# Side-chain replacements in a nanobody against a Prochlorococcus thioredoxin family protein

Target, a thioredoxin family protein from Prochlorococcus: MNSEVLILYSRKGCCLCQTLEKKLSRICLDNLNPSIELTIVDIDSKTVSLDIQMKYTNEVPVIVLDSTRLLKKIELPRVSPRLKEDMLLSWIQKNLNILYKKV

Starting nanobody, numbered sequentially like the target: QVQLVESGGGLVQAGGSLRLACIASGRTSILKMTAWFRQAPGKEREFVAAISRSGGSTYYGESVKGRFTISRDNAKNTVYLQMNRLKPEDTAVYFCAAAKIKRNDYYLADSYDFWGQGTQVTVSS

Computed backbone of the complex, before any changes:
Amino acid sequence: MNSEVLILYSRKGCCLCQTLEKKLSRICLDNLNPSIELTIVDIDSKTVSLDIQMKYTNEVPVIVLDSTRLLKKIELPRVSPRLKEDMLLSWIQKNLNILYKKV
Amino acid sequence: QVQLVESGGGLVQAGGSLRLACIASGRTSILKMTAWFRQAPGKEREFVAAISRSGGSTYYGESVKGRFTISRDNAKNTVYLQMNRLKPEDTAVYFCAAAKIKRNDYYLADSYDFWGQGTQVTVSS
């Protein structure tokens, strides 16, 4: 029923983006509450609108919650470069808890 | 950690049908997207179709849209490609691929982490 999506806006040639993509590929996102699907969006892709590309061209990597439950898209805080893979899942969960609590 | 095995390839006359199966084994719960690619001799690998784990998103290459249908049976860890109204131009080795993360660039081979060995499909005139 709920279409809760985390979007990672990313770009080839962005070292921080590629590092974060690798960390995300190695953690079990199935454990998040609420249940949420991750999609990686390369902002330079032909399928990405110019508006999205322009918005994030100097901002990647950015994680956005696209929530049908909350009826809005909300950017998460920027991921610390020092955040280790084994802490990334709990960091995401902590931020989701904050965002859903406001409703 | 994940293995993909294709089956269902073979020789068929133009206008005929085939159903390919991609059976996943191992840690299949990590897979978020499954796709079919194909490669004819001397040509670059071509995107055929993709389906999300939920089954809510399906994608097709322009050359197969309306003729091919991708579907999944999660109980069997199997993704199917139903190929109807086959043409000689559909002759290729068909590869199953799967990814740990869903990407907007589902049509690019680089988006996929695991690959099967391929199954030959030959369509005679």

All structures and binding outcomes described here were computed from models of the complex, and none was measured.

## 1. p.Leu31Ile

The replacement p.Leu31Ile in CDR1 came out ahead of the starting nanobody in the prediction. Neither leucine nor its β-branched isomer made a lasting contact with the target, so the contacts did not explain the gain. This mutant became the parent.

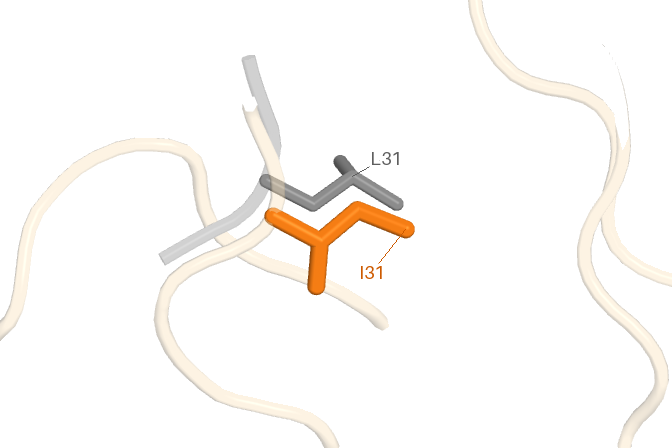
Close-up of p.Leu31Ile, with no target residue near enough to draw; in the close-ups, old side chains are gray, new ones orange and target residues blue. These views use one predicted model apiece and draw its polar contacts as dashes; a bond that most other predictions lack is treated as absent in the text.

## 2. p.Arg103Leu

With p.Arg103Leu in CDR3, predicted affinity decreased sharply. The parent's arginine formed a salt bridge with target Glu21 and lay against target Ile40, despite the like charge of target Lys12 nearby. The mutant could not be placed reliably. Leucine offers hydrophobic surface but no charge, so losing the bridge was a plausible cause.

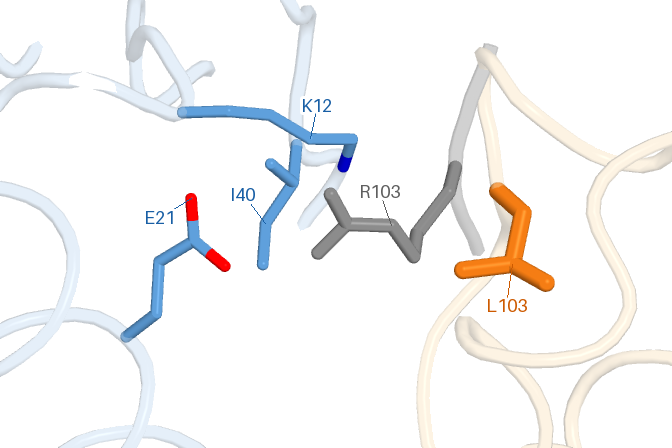
The p.Arg103Leu mutant laid onto the parent's pose, with target Lys12, Glu21 and Ile40.

## 3. p.Ser54Glu and p.Leu108Pro

Combining p.Ser54Glu in CDR2 with p.Leu108Pro in CDR3 made predicted binding much weaker. Ser54 had hydrogen-bonded to target Glu37, whereas glutamate pressed a like charge against it. Pro108 lost leucine's faint contact with target Lys12 and may have constrained the loop backbone. Either replacement could have been responsible.

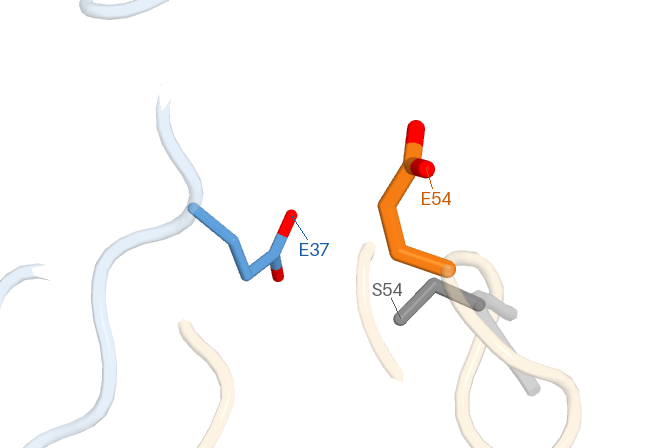
Position 54 in p.Ser54Glu, beside target Glu37.

## 4. p.Ser54Tyr and p.Arg103Trp

The mutant carrying p.Ser54Tyr and p.Arg103Trp fell far behind the parent in the prediction. Tyr54 only grazed target Asp30 and Glu37. Trp103 rested against target Lys12, Ile40 and Asp42 but could not replace the bridge to Glu21.

The pose shifted, and binder Ser52 and Ser57 gained hydrogen bonds to target Glu37. However, the salt bridge from binder Lys32 to target Asp30 gave way to a hydrogen bond with the Ser25 backbone, and binder Ile101 and Asn104 each lost a contact. The added aromatic bulk apparently did not compensate for the two lost bridges.

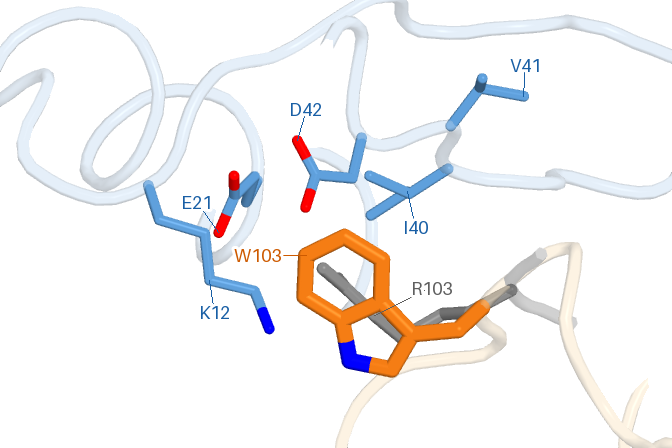
Position 103 in p.Arg103Trp, with target Lys12, Glu21, Ile40, Val41 and Asp42.

## 5. p.Ser54Thr, p.Asp105Pro and p.Tyr107Lys

Predicted affinity dropped steeply when p.Ser54Thr was joined by p.Asp105Pro and p.Tyr107Lys in CDR3. Thr54 merely brushed target Glu37. Pro105 leaned on target Ser45 but gave up aspartate's salt bridge to Lys12. Lys107 kept neither tyrosine's hydrogen bond to target Ser45 nor its packing against Lys46. The simultaneous losses could not be ranked.

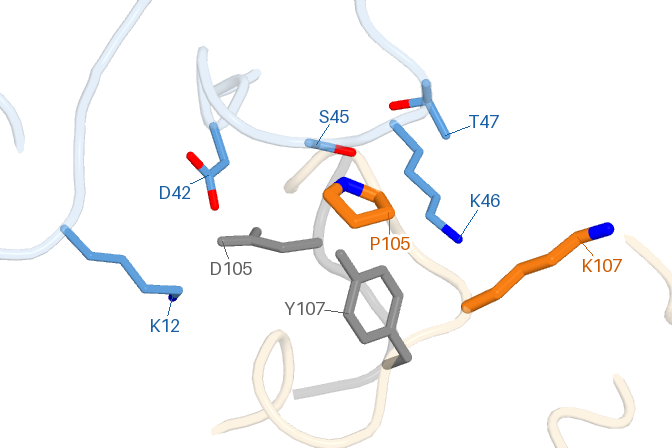
The p.Asp105Pro and p.Tyr107Lys replacements, with target Lys12, Asp42, Ser45, Lys46 and Thr47.

## 6. p.Tyr107Arg

On its own, p.Tyr107Arg was expected to give a weaker binder. Arginine made no persistent contact where tyrosine had engaged target Ser45 and Lys46. A ring that can lie along the lysine's aliphatic stem probably suited this target loop better than another flexible cation.

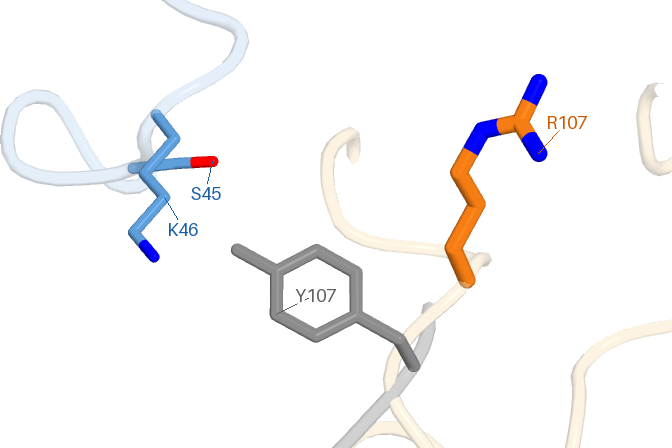
Position 107 in p.Tyr107Arg, beside target Ser45 and Lys46.

## 7. p.Lys32Asn and p.Lys102Ser

Predicted binding was weaker with p.Lys32Asn in CDR1 and p.Lys102Ser in CDR3. The short, neutral Asn32 lost the salt bridge to target Asp30. Ser102 preserved the main-chain hydrogen bond to target Ile40, which needs no particular side chain. The lost bridge was therefore the likelier cause, although neither replacement was tested alone.

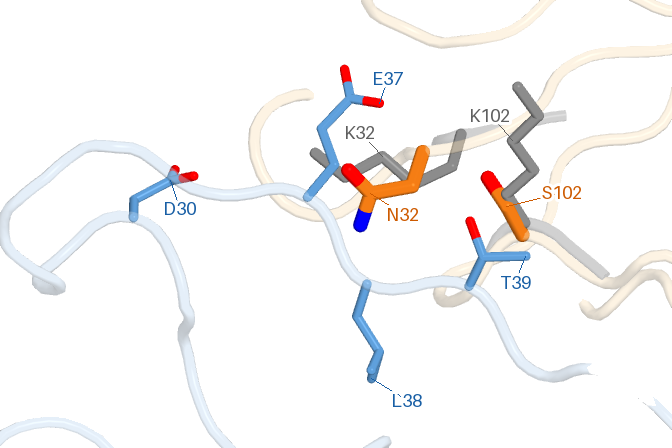
The p.Lys32Asn and p.Lys102Ser replacements, with target Asp30, Glu37, Leu38 and Thr39.

## 8. p.Arg103Lys, p.Asp105Pro and p.Tyr107His

Three CDR3 replacements, p.Arg103Lys, p.Asp105Pro and p.Tyr107His, together left the mutant far behind in the prediction. No dependable pose emerged. The parent's residues had engaged target Glu21, Lys12 and the Ser45–Lys46 pair, respectively. Keeping a positive charge at 103 did not rescue the combination, but lysine itself could not be judged in this company.

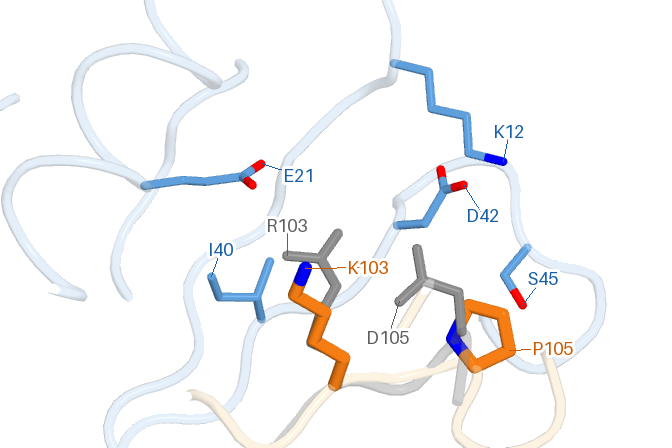
The p.Arg103Lys and p.Asp105Pro replacements, with target Lys12, Glu21, Ile40, Asp42 and Ser45.

## 9. p.Asp105His

The single replacement p.Asp105His caused a large decrease in predicted affinity. Aspartate had bridged to target Lys12 while sitting near the like-charged Asp42. Histidine settled against Asp42 and lost the bridge. This suggested that the attraction to Lys12 outweighed the neighbouring repulsion.

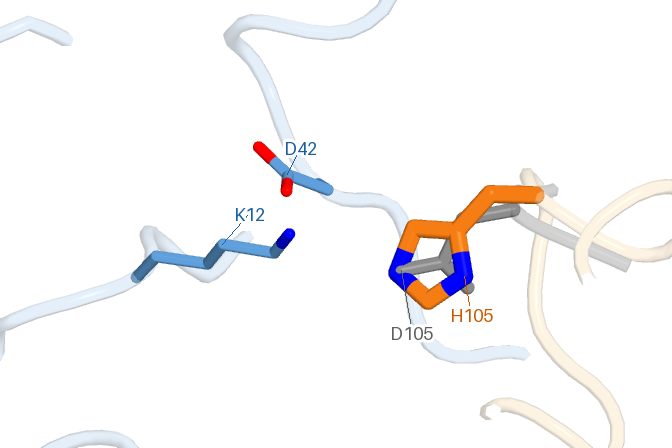
Position 105 in p.Asp105His, with target Lys12 and Asp42.

## 10. p.Asn104Asp and p.Asp105Ser

Moving the acid one place along CDR3, through p.Asn104Asp and p.Asp105Ser, weakened predicted binding. Asp104 retained asparagine's contacts with target Ile40, Val41 and Asp42 and added hydrogen bonds to Ser45 and Thr47. Ser105, however, had no stable partner. The new bonds apparently did not repay the lost bridge to target Lys12, though a charge at 104 may have carried its own cost.

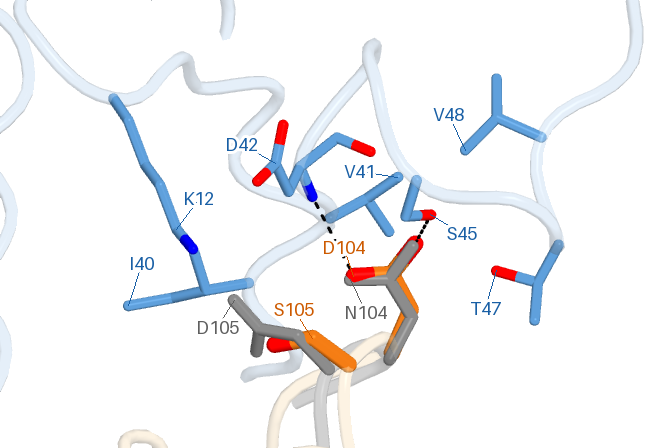
The p.Asn104Asp and p.Asp105Ser replacements, with target Lys12, Ile40, Val41, Asp42, Ser45 and Thr47.

## 11. p.Asn104Ser and p.Leu108Glu

With p.Asn104Ser and p.Leu108Glu, predicted affinity increased. Ser104 kept the main-chain pairing with target Ile40, the packing against Val41 and the hydrogen bond to the Asp42 backbone. It also bonded to target Ser45 and, through its own backbone, to Thr47, while binder Tyr106 came to rest against Thr47.

Glu108 gave up a marginal contact with target Lys12 and found no regular partner. The contacts thus pointed to the small, neutral serine, without isolating its effect. Both replacements passed into the new parent.

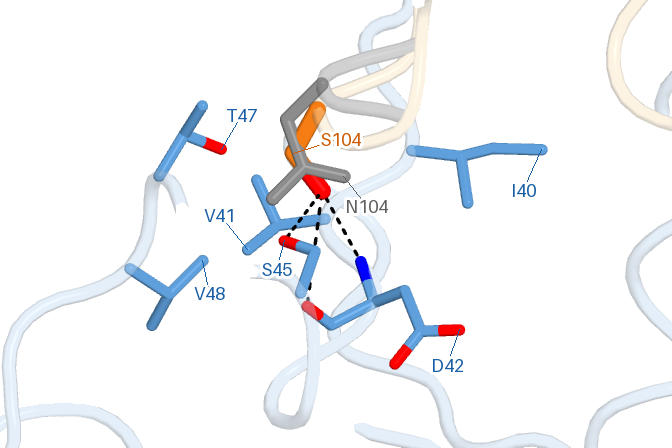
Position 104 in p.Asn104Ser, with target Ile40, Val41, Asp42, Ser45, Thr47 and Val48.

## 12. p.Ser104Val and p.Tyr107Gly

The pair p.Ser104Val and p.Tyr107Gly was expected to make a far weaker binder. Valine, which has no hydroxyl, held on to target Ile40 and Val41 but lost the hydrogen bonds to Asp42, Ser45 and Thr47. Glycine removed tyrosine's packing and hydrogen bond with target Lys46. Binder Asp105 also traded its bridge to target Lys12 for a bond to Ser45, and binder Tyr106 left Thr47, suggesting that the damage spread along the loop.

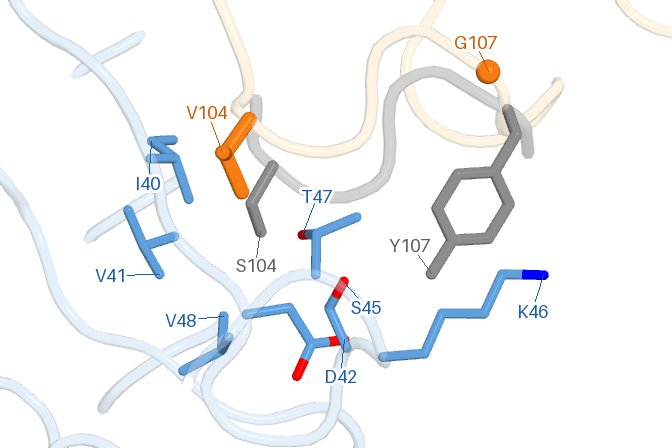
The p.Ser104Val and p.Tyr107Gly replacements, with target Ile40, Val41, Asp42, Ser45, Lys46 and Thr47.

## 13. p.Lys32Arg, p.Gly55Thr and p.Asp113Gln

Predicted binding was stronger after p.Lys32Arg in CDR1, p.Gly55Thr in CDR2 and p.Asp113Gln in CDR3. Arg32 maintained the salt bridge to target Asp30, while positions 55 and 113 had no consistent target contact before or after. A guanidinium group can pair well with a carboxylate, but the unchanged contacts did not reveal the source of the gain. All three were carried forward in the new parent.

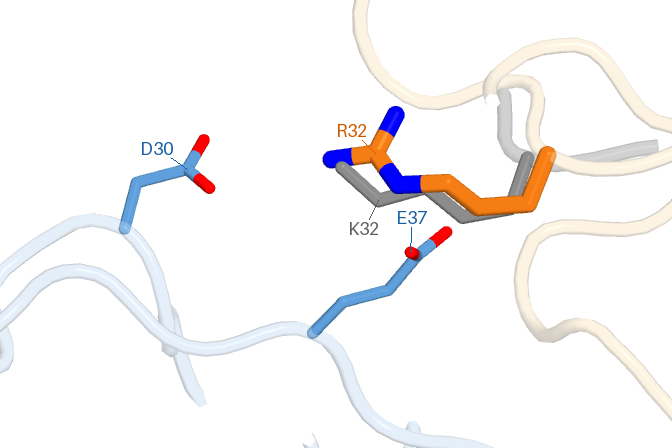
Position 32 in p.Lys32Arg, with target Asp30 and Glu37.

## 14. p.Asp105Phe and p.Tyr107Glu

Introducing p.Asp105Phe with p.Tyr107Glu greatly decreased predicted affinity. The model found no trustworthy placement for this mutant. Phenylalanine removed the charge that paired with target Lys12, and glutamate removed the ring that lay against Ser45 and Lys46. Other single replacements had already proved costly at both positions, so both may have contributed.

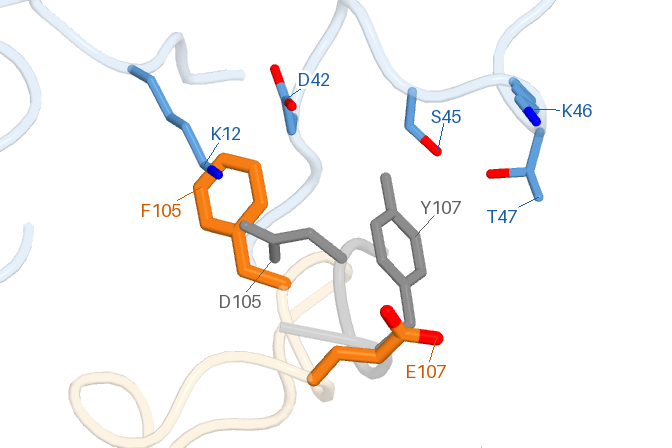
The p.Asp105Phe and p.Tyr107Glu replacements, with target Lys12, Asp42, Ser45, Lys46 and Thr47.

## 15. p.Ser104Phe and p.Tyr107Phe

The mutant with p.Ser104Phe and p.Tyr107Phe came out far behind in the prediction. Like valine, Phe104 kept only the contacts with target Ile40 and Val41. Phe107 touched target Thr47 in place of Ser45 and Lys46. The pose moved, adding contacts with target Leu24 and Glu37 but breaking the bridge from binder Asp105 to target Lys12. Bulk at 104 may have displaced the loop, so the value of the Tyr107 hydroxyl remained unresolved.

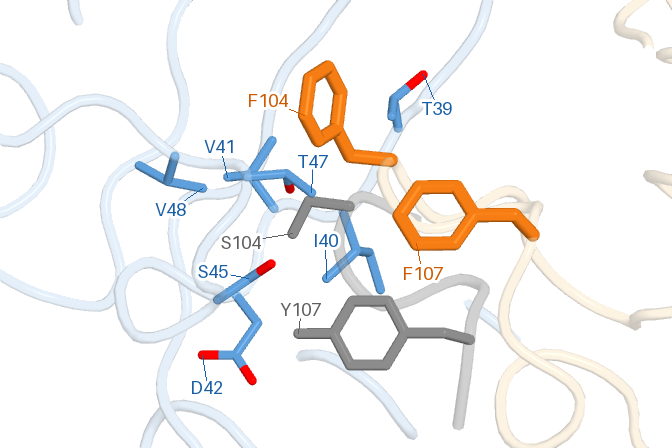
The p.Ser104Phe and p.Tyr107Phe replacements, with target Ile40, Val41, Asp42, Ser45 and Thr47.

## 16. p.Ser54Asp

Predicted affinity was essentially unchanged by p.Ser54Asp, and the parent was retained. Aspartate lost serine's hydrogen bond to target Glu37 and formed no durable contact. That bond therefore seemed dispensable, and its loss was unlikely to explain the large declines in the mutants that combined position 54 with other replacements.

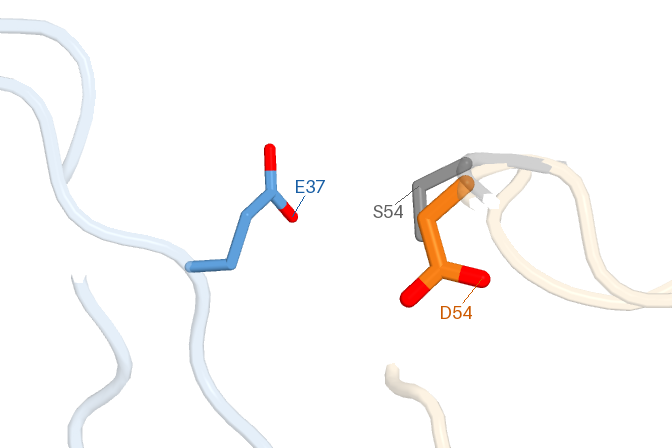
Position 54 in p.Ser54Asp, beside target Glu37.

## The final design and what the predictions favor

The best design was mutant 13, which carried p.Leu31Ile, p.Lys32Arg, p.Gly55Thr, p.Asn104Ser, p.Leu108Glu and p.Asp113Gln. Its interface was modelled with confidence, and its predicted binding was far stronger than that of the starting nanobody.

Final sequence: QVQLVESGGGLVQAGGSLRLACIASGRTSIIRMTAWFRQAPGKEREFVAAISRSTGSTYYGESVKGRFTISRDNAKNTVYLQMNRLKPEDTAVYFCAAAKIKRSDYYEADSYQFWGQGTQVTVSS

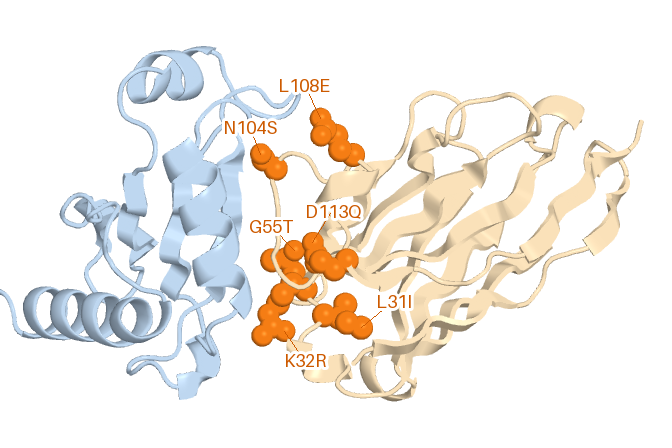
The whole final complex, with the target in pale blue, the binder in pale orange and side chains that differ from the start as orange spheres.

The predictions favored a CDR3 paired with the target strand at Ile40 through the backbones of binder residues 102 and 104. Beside them, the hydrophobic Ile101, which was never varied, covered target Ser25, Leu38 and Ile40. Three charges suited the surrounding surface: arginine at 103 for target Glu21, aspartate at 105 for Lys12, and a long cation at 32 for Asp30. Toward the target's Ser45–Thr47 loop, the models preferred a small, neutral hydrogen-bonding residue at 104, with tyrosines at 106 (also unvaried) and 107. Position 54 tolerated losing its hydrogen bond.

The predictions disfavored removing any of the three salt bridges, placing hydrophobic side chains at 103 or 104, and exchanging the ring at 107 for a charged residue or glycine. The firmest evidence, from single replacements, concerned binder Arg103, Asp105 and Tyr107.